# Shaping a nanobody interface against an HD/PDEase domain protein

The starting design is a nanobody (VHH) that sits against helices and loops near the C-terminal end of the target sequence, which comes from an HD/PDEase domain-containing protein of the TACK group. Every structure and binding outcome here comes from computation, not from experiment.

Target sequence: MDPRLIEAINKIRDESLKEAVLDLVKEPSLNLSGALYEGLRVEDSPASLSRHHSYPGGLLEHILSTLRIALTLCDCVEEIYHGKVNRDLVIAGVILHDILKPLMYVARDDGGYKSSPLSERVDHLTLITSELVRRGLPLEIVHVVCAHHGDAGPISPKTLEALICHVADVADSTLNGKVLRAAKYLIKEVTGQPVEVIDSKTAFELVHLKAKEGWEGVREALTGSNLMEE

Starting nanobody: QLQLVESGGGLVQAGGSMRLSCAASGSSTSFASGWHRQAPGKQRELVAAINDYGTFYDDSVKGRFTISRDNTKNTVYLQMNSLKVEDTAVYYCARKDRALRDAKTYWGQGTQVTVSS

Folding the sequences together gives this model.
């Protein structure tokens, strides 16, 4: 398990919630009628097929980035708006909302991803919500997870914690998704070939290069001709 | 942490062939890898580079040299054919882990290639 994820789980103060989150994260598998479903490793999984975090390890980056945004929103609520927020629910909600996504994808030979057979019948939100109910977790955490898609999901956020998790999720997925789309456009325009997968570091750097150096900077990076002496 | 180790250099007759290898220690993914060379009294020059999006060759080696990589071994190769005396140089493996122009370039120790007439 990634040390950064363990560190995040350890910030949960409620011991029973912490243990429940840890148990789910350790082995994100599902037993359905005696059939065991095991997905990609969390460290290897994307967070979507194409929209955002659609690369190996994208799921973990999405969880960690969303968590940082969500905790910053908690700080704003407490320090600027003088509100109250249960940080345990926010941390648990961010970690749990996508933890079963590795079951939704299968790696392709070209480095991209496709839907798993399981995902043809059931979505990750339904799976994680059902699993939380089966394990007897409190309504508050079930709601935070169930509402994480906001108005596009089965129920809109009805608590401050659910709203914070939803807003943080949208912020991270929007930022990453737009950067990936822009970077893929830059590659296609320079090389003439669409790319299925690009890692976040390269995507953010290409967008930066375009802004600072124009098409020339992007072209030199993509040909490797900027591998020059310092 | 990251170390680049070249191998495969040595003495070869003009018209001959030689393959250089550059193994990287560590687990990081490179953005670009390449080969530079430095002849006595000359500045170091980029010979060839490779990344996920294409290859680059200096005009003096096009058609004679081929860069390739094996990601499972974290190794970059330079196949040098039809070698000329002018190809005599110390060949350095270079790697850049980021797309940014000012990102750090990592260098190997170099391997001597000597082409005799």
């Amino acid at each position: 398990m990634d040390p950064r994820l363990i560190e995040a789980i350890n910030k949960i103060r409620d011991e029973s919630l912490k243990e429940a989150v840890l148990d789910l994260v350790k082995e994100p598998s599902l037993n359905l009628s005696g059939a065991l479903y095991e997905g990609l490793r969390v460290e290897d999984s994307p967070a979507s097929l194409s929209r955002h975090h659609s690369y190996p390890g994208g799921l973990l980056e999405h969880i960690l980035s969303t968590l940082r945004i969500a905790l910053t929103l908690c700080d704003c609520v407490e320090e600027i708006y003088h509100g109250k927020v249960n940080r345990d629910l926010v941390i648990a909600g961010v970690i749990l909302h996508d933890i079963l996504k590795p079951l939704m994808y299968v790696a392709r030979d070209d480095g991209g991803y496709k839907s798993s057979p399981l995902s043809e019948r059931v979505d990750h939100l339904t799976l994680i919500t059902s699993e939380l109910v089966r394990r007897g977790l409190p309504l508050e955490i079930v709601h935070v997870v169930c509402a994480h898609h906001g108005d596009a999901g089965p129920i809109s956020p009805k608590t401050l914690e659910a709203l914070i998790c939803h807003v943080a999720d949208v912020a991270d997925s929007t930022l990453n998704g737009k950067v990936l789309r822009a970077a893929k456009y830059l590659i296609k325009e320079v090389t003439g070939q669409p790319v299925e997968v690009i890692d976040s570091k390269t995507a953010f750097e290409l967008v930066h290069l375009k802004a600072k150096e124009g098409w020339e900077g992007v072209r030199e990076a993509l040909t490797g001709s900027n591998l020059m002496e310092e | 942490q990251l170390q680049l180790v070249e191998s495969g250099g040595g003495l070869v007759q003009a018209g001959g062939s030689m393959r250089l290898s550059c193994a990287a220690s560590g687990s990081s993914t490179s953005f670009a890898s390449g080969w530079h060379r430095q002849a006595p009294g000359k500045q170091r020059e980029l010979v060839a580079a490779i990344n996920d999006y294409g290859t680059f060759y200096d005009d003096s080696v096009k058609g004679r040299f081929t860069i390739s990589r094996d990601n499972t071994k974290n190794t970059v190769y330079l196949q040098m054919n039809s070698l000329k005396v002018e190809d005599t140089a110390v060949y350095y493996c270079a790697r850049k882990d980021r797309a940014l122009r000012d990102a750090k370039t990592y260098w190997g120790q170099g391997t001597q290639v000597t082409v005799s007439s």

Numbering is sequential along each chain and follows no antibody scheme.

The binder's CDR3 lies along a target helix, where R98 forms a salt bridge with target E205, while R101 pairs with target E213 and E220. In CDR2, N51 hydrogen-bonds to the backbone of target A221 and L222, and Y53 rests against target I187 and L222. Framework residues H36, R44, L46 and W107 hold the target loop running from S225 to E229.

Each candidate is made from, and compared with, the parent sequence, meaning the best design so far.

## 1. R101Q

R101Q is predicted to weaken binding. In the parent sequence, this CDR3 arginine lies against target E213 and forms salt bridges with E213 and E220. Glutamine is shorter and uncharged, so the loss of those pairings is the likely cost, although its own placement is uncertain. R101 stays.

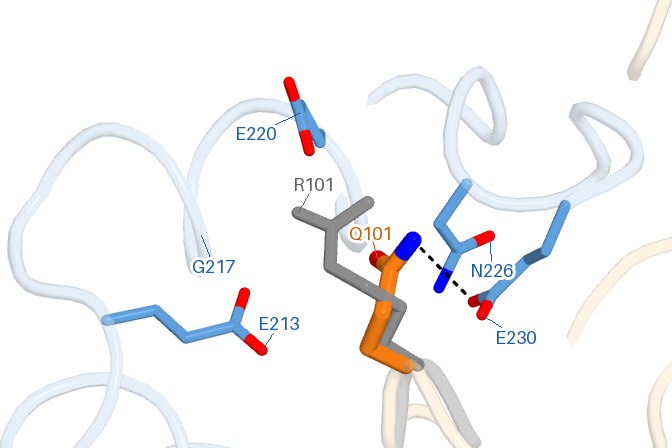
R101Q is shown near target E213, G217 and E220, with the old side chain gray, the new one orange and target residues blue. In every panel, a dashed line is a polar contact in that particular model; the discussion ignores those that don't recur across predictions.

## 2. T55P+A99K

The T55P+A99K candidate is expected to be a much weaker binder. T55 in CDR2 only grazes target T223, while the backbone of A99 in CDR3 hydrogen-bonds to target E205 and N226. Proline may distort CDR2, and lysine may bring a charge too close to target L206 and L209. The two effects cannot be separated, and neither change is kept.

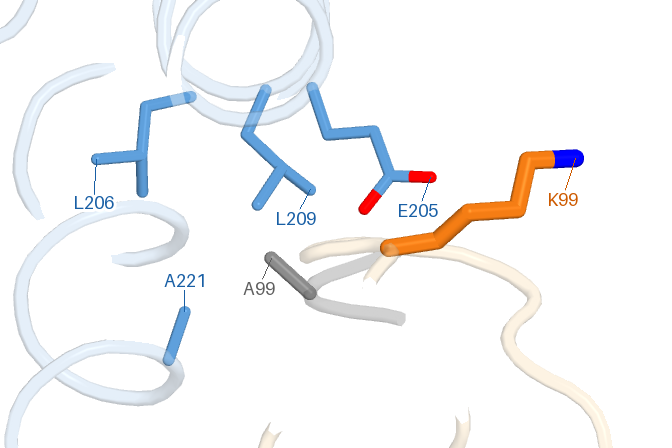
A99K, overlaid on the parent's pose, is shown with target E205, L206, L209 and A221.

## 3. G54W

G54W is expected to reduce affinity. This CDR2 glycine makes only marginal contact with target L222. Tryptophan offers far more surface, but it may lack room here, or the turn may need glycine's backbone freedom. The parent sequence keeps G54.

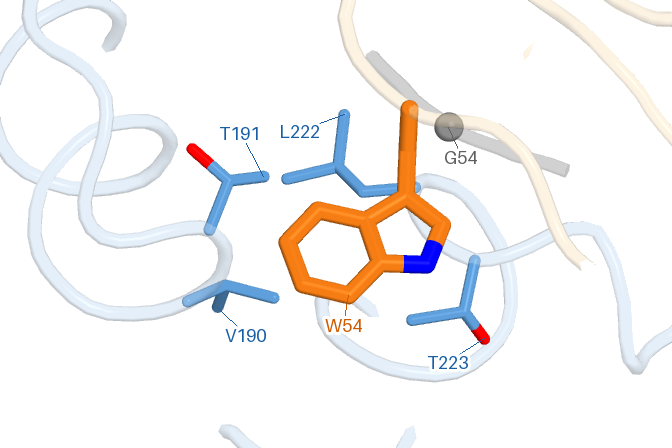
G54W is shown beside target V190, T191, L222 and T223.

## 4. N51Y

Much weaker binding is predicted for N51Y. The compact CDR2 asparagine hydrogen-bonds to the backbone of target A221 and L222, near the end of a helix. Tyrosine cannot be placed reliably, but its ring is probably too large to preserve that close approach. The change is dropped.

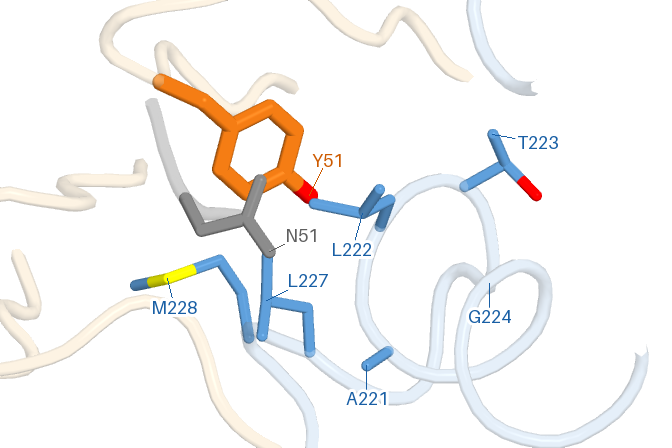
N51Y is shown with target A221 through G224, L227 and M228.

## 5. A99P

With A99P, the nanobody is expected to be a weaker binder. A99 engages target E205 and N226 through backbone hydrogen bonds. Proline has no amide hydrogen to donate and restricts the main chain, either of which could upset this arrangement. The parent sequence is unchanged.

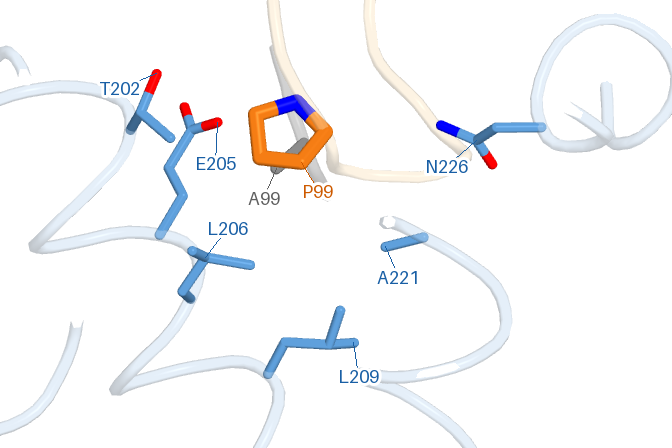
A99P is shown among target E205, L206, L209, A221 and N226.

## 6. F31D+K96L

Together, F31D+K96L are expected to reduce affinity sharply. F31 in CDR1 lies against target T202 and A221, and K96 in CDR3 against target L227. Aspartate replaces an aromatic surface with a negative charge near target E205, while branched leucine may fit differently from flexible lysine. Either could be responsible, and both are discarded.

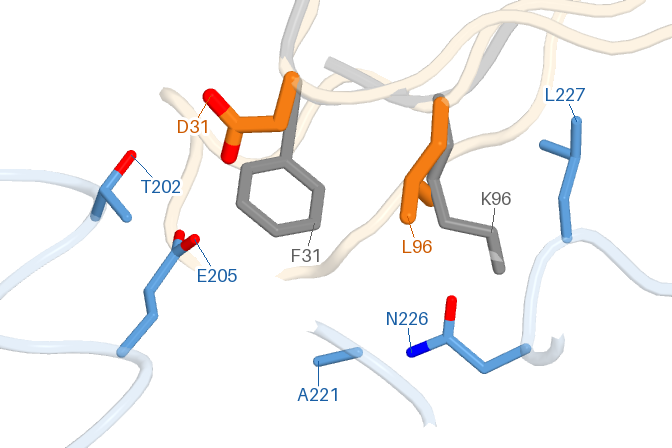
F31D+K96L, overlaid on the parent's pose, is shown with target T202, E205, A221, N226 and L227.

## 7. A103K

A103K is predicted to weaken binding greatly. This CDR3 alanine merely brushes target E230, and no dependable position emerges for the lysine. The contacts do not explain so large a loss, especially since a nearby glutamate might seem to welcome a positive charge. A103 remains.

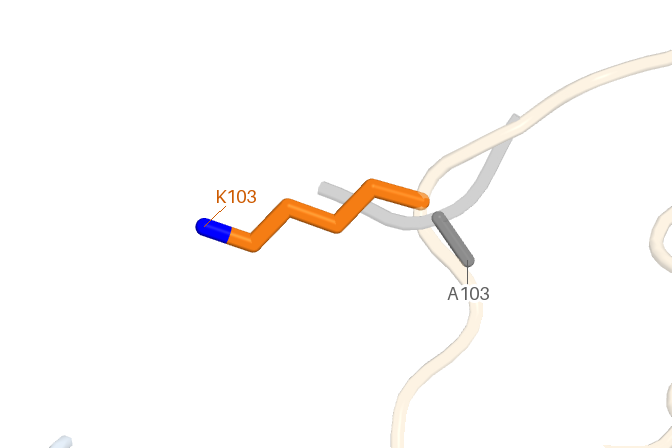
A103K is overlaid on the parent's pose, with no target residue near enough to be drawn.

## 8. A94F+R98W

Lower affinity is expected from A94F+R98W. In the parent's CDR3, A94 touches target L227, while R98 lies along target K201 and E205 and forms a salt bridge with the latter. Phenylalanine may crowd the target loop, and tryptophan cannot supply the charge pairing. Their separate contributions are unknown, and neither is carried forward.

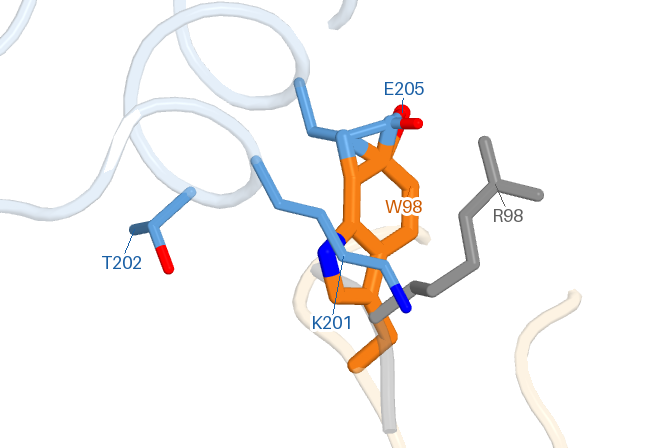
R98W is shown beside target K201, T202 and E205.

## 9. F56Y+K96L

The candidate carrying F56Y+K96L is expected to be a weaker binder. F56 in CDR2 rests on target S225, and binder K96 on target L227. K96L now appears in two unfavorable pairs, which casts suspicion on it without isolating it, as tyrosine's added hydroxyl could also interfere. The parent sequence stands.

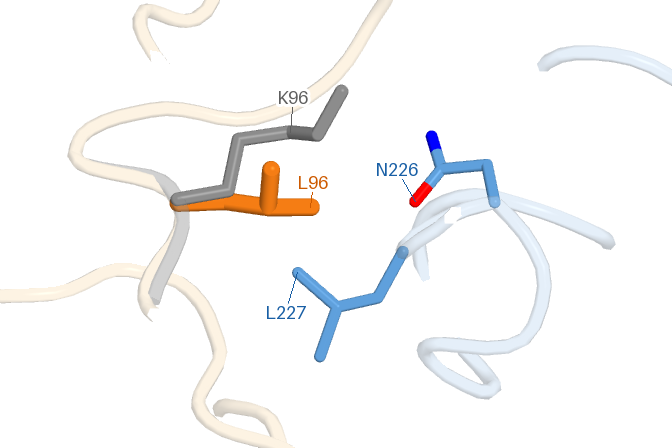
K96L, overlaid on the parent's pose, is shown with target N226 and L227.

## 10. R98S+A99L

R98S+A99L is predicted to strengthen binding. S98 trades arginine's packing and salt bridge for a hydrogen bond to target E205. L99 keeps the backbone hydrogen bonds to target E205 and N226 and adds packing against T202, E205, L206, L209 and A221. Elsewhere, binder F31, A94 and T105 lose contacts with target T202, L227 and E230, respectively.

Leucine plausibly fills a largely nonpolar hollow that alanine leaves open, though the pair must share the credit. Both changes enter the parent sequence.

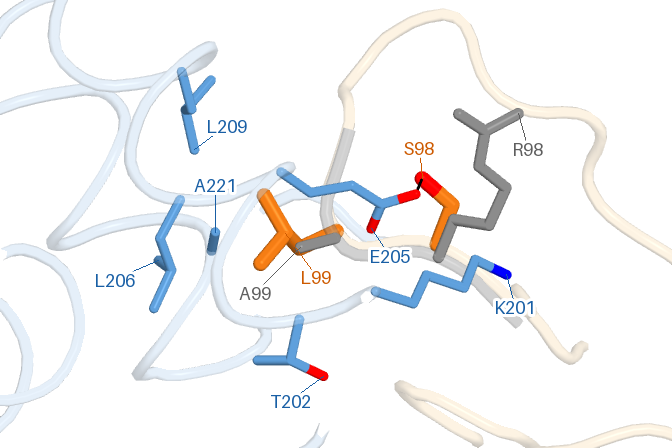
R98S+A99L is shown with target K201, T202, E205, L206, L209 and A221.

## 11. Y53N

Y53N is expected to reduce affinity. The CDR2 tyrosine covers target I187 and L222, nonpolar side chains on separate helices. Asparagine is smaller and more polar, and probably cannot span them. Y53 is retained.

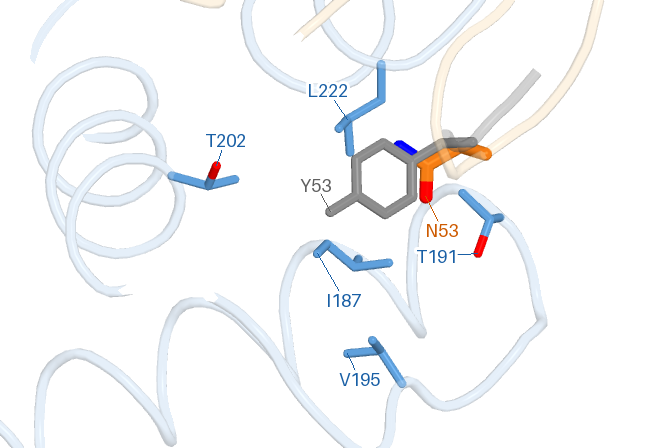
Y53N is shown near target I187, T191, V195 and L222.

## 12. A32V

The A32V candidate is expected to be a stronger binder. Alanine at this CDR1 position scarcely reaches target L227, whereas valine packs against it, so a snugger hydrophobic fit is the likely benefit. Binder R101 also regains packing against target E213, while L46 and L100 lose contact with target M228 and H208, respectively. V32 joins the parent sequence.

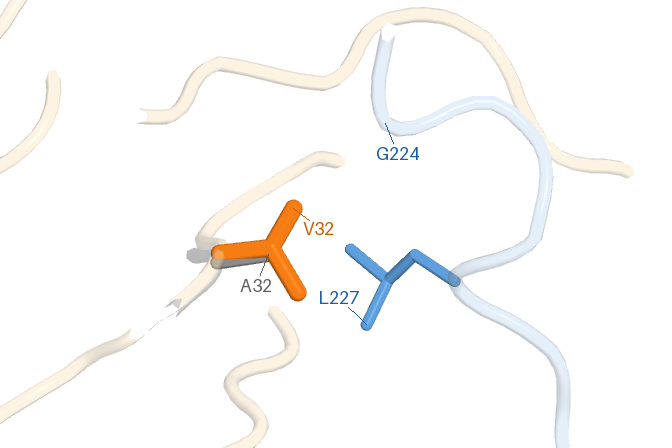
A32V is shown beside target G224 and L227.

## 13. L99D

A large drop in affinity is predicted for L99D. The binder's leucine nestles among target E205, L206, L209 and A221. Aspartate would give up hydrophobic contact and put a negative charge beside target E205. This single change supports the view that the site prefers a nonpolar side chain, and L99 stays.

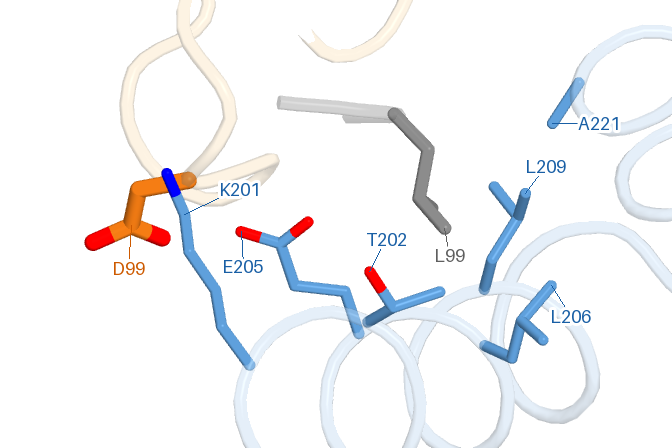
L99D, overlaid on the parent's pose, is shown with target E205, L206, L209 and A221.

## 14. N51T

N51T is expected to enhance affinity. Threonine gives up asparagine's hydrogen bond to the backbone of target A221, but keeps the one to L222 and also packs against that residue. Binder G54 gains a main-chain hydrogen bond with target L222, and R44 recovers its packing against target E229. Unlike bulky tyrosine, a small polar side chain with a methyl group seems to let CDR2 settle against the helix end. The change is kept.

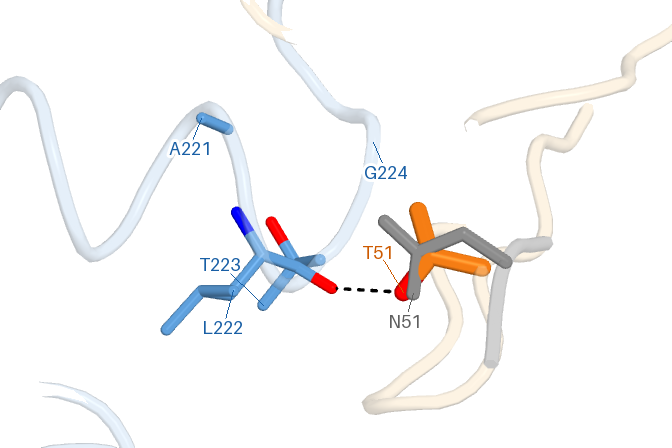
N51T is shown with target A221, L222, T223 and G224.

## The resulting design and what the target favors

The best design carries A32V+N51T+R98S+A99L. It is expected to be a much stronger binder than the starting design, and its interface is modelled with moderate confidence.

Final nanobody: QLQLVESGGGLVQAGGSMRLSCAASGSSTSFVSGWHRQAPGKQRELVAAITDYGTFYDDSVKGRFTISRDNTKNTVYLQMNSLKVEDTAVYYCARKDSLLRDAKTYWGQGTQVTVSS

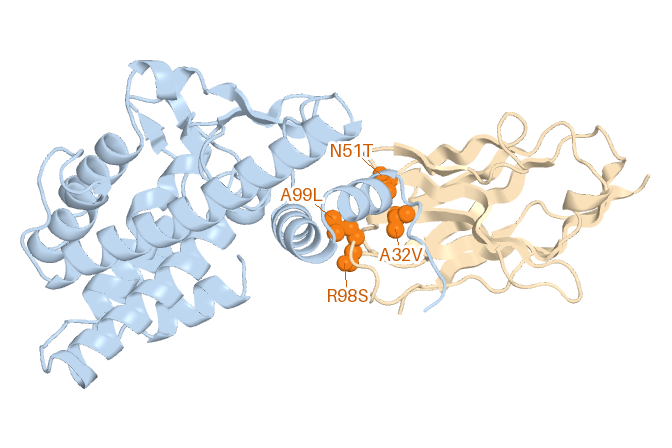
The whole final complex is shown with the target pale blue, the binder pale orange and the side chains changed by A32V+N51T+R98S+A99L as orange spheres.

The predictions favor fitted hydrophobic contact in three places: binder L99 among target L206, L209 and A221, the ring of binder Y53 across target I187 and L222, and binder V32 against target L227. Binder H36, L46, A94 and K96 also surround that leucine, although none is tested alone.

Around these patches, the predictions favor a positive side chain at binder position 101 for target E213 and E220, and a compact hydrogen-bonding residue at 51 for the backbone of target L222. Serine at binder position 98 serves as a partner for target E205, at least alongside L99.

They disfavor charge or proline at binder position 99, large rings at 51 and 54, a small polar residue at 53 and lysine at 103. Against this target, added size is predicted to help where a modest nonpolar side chain meets a nearby nonpolar surface and leaves the backbone hydrogen bonds at that position intact.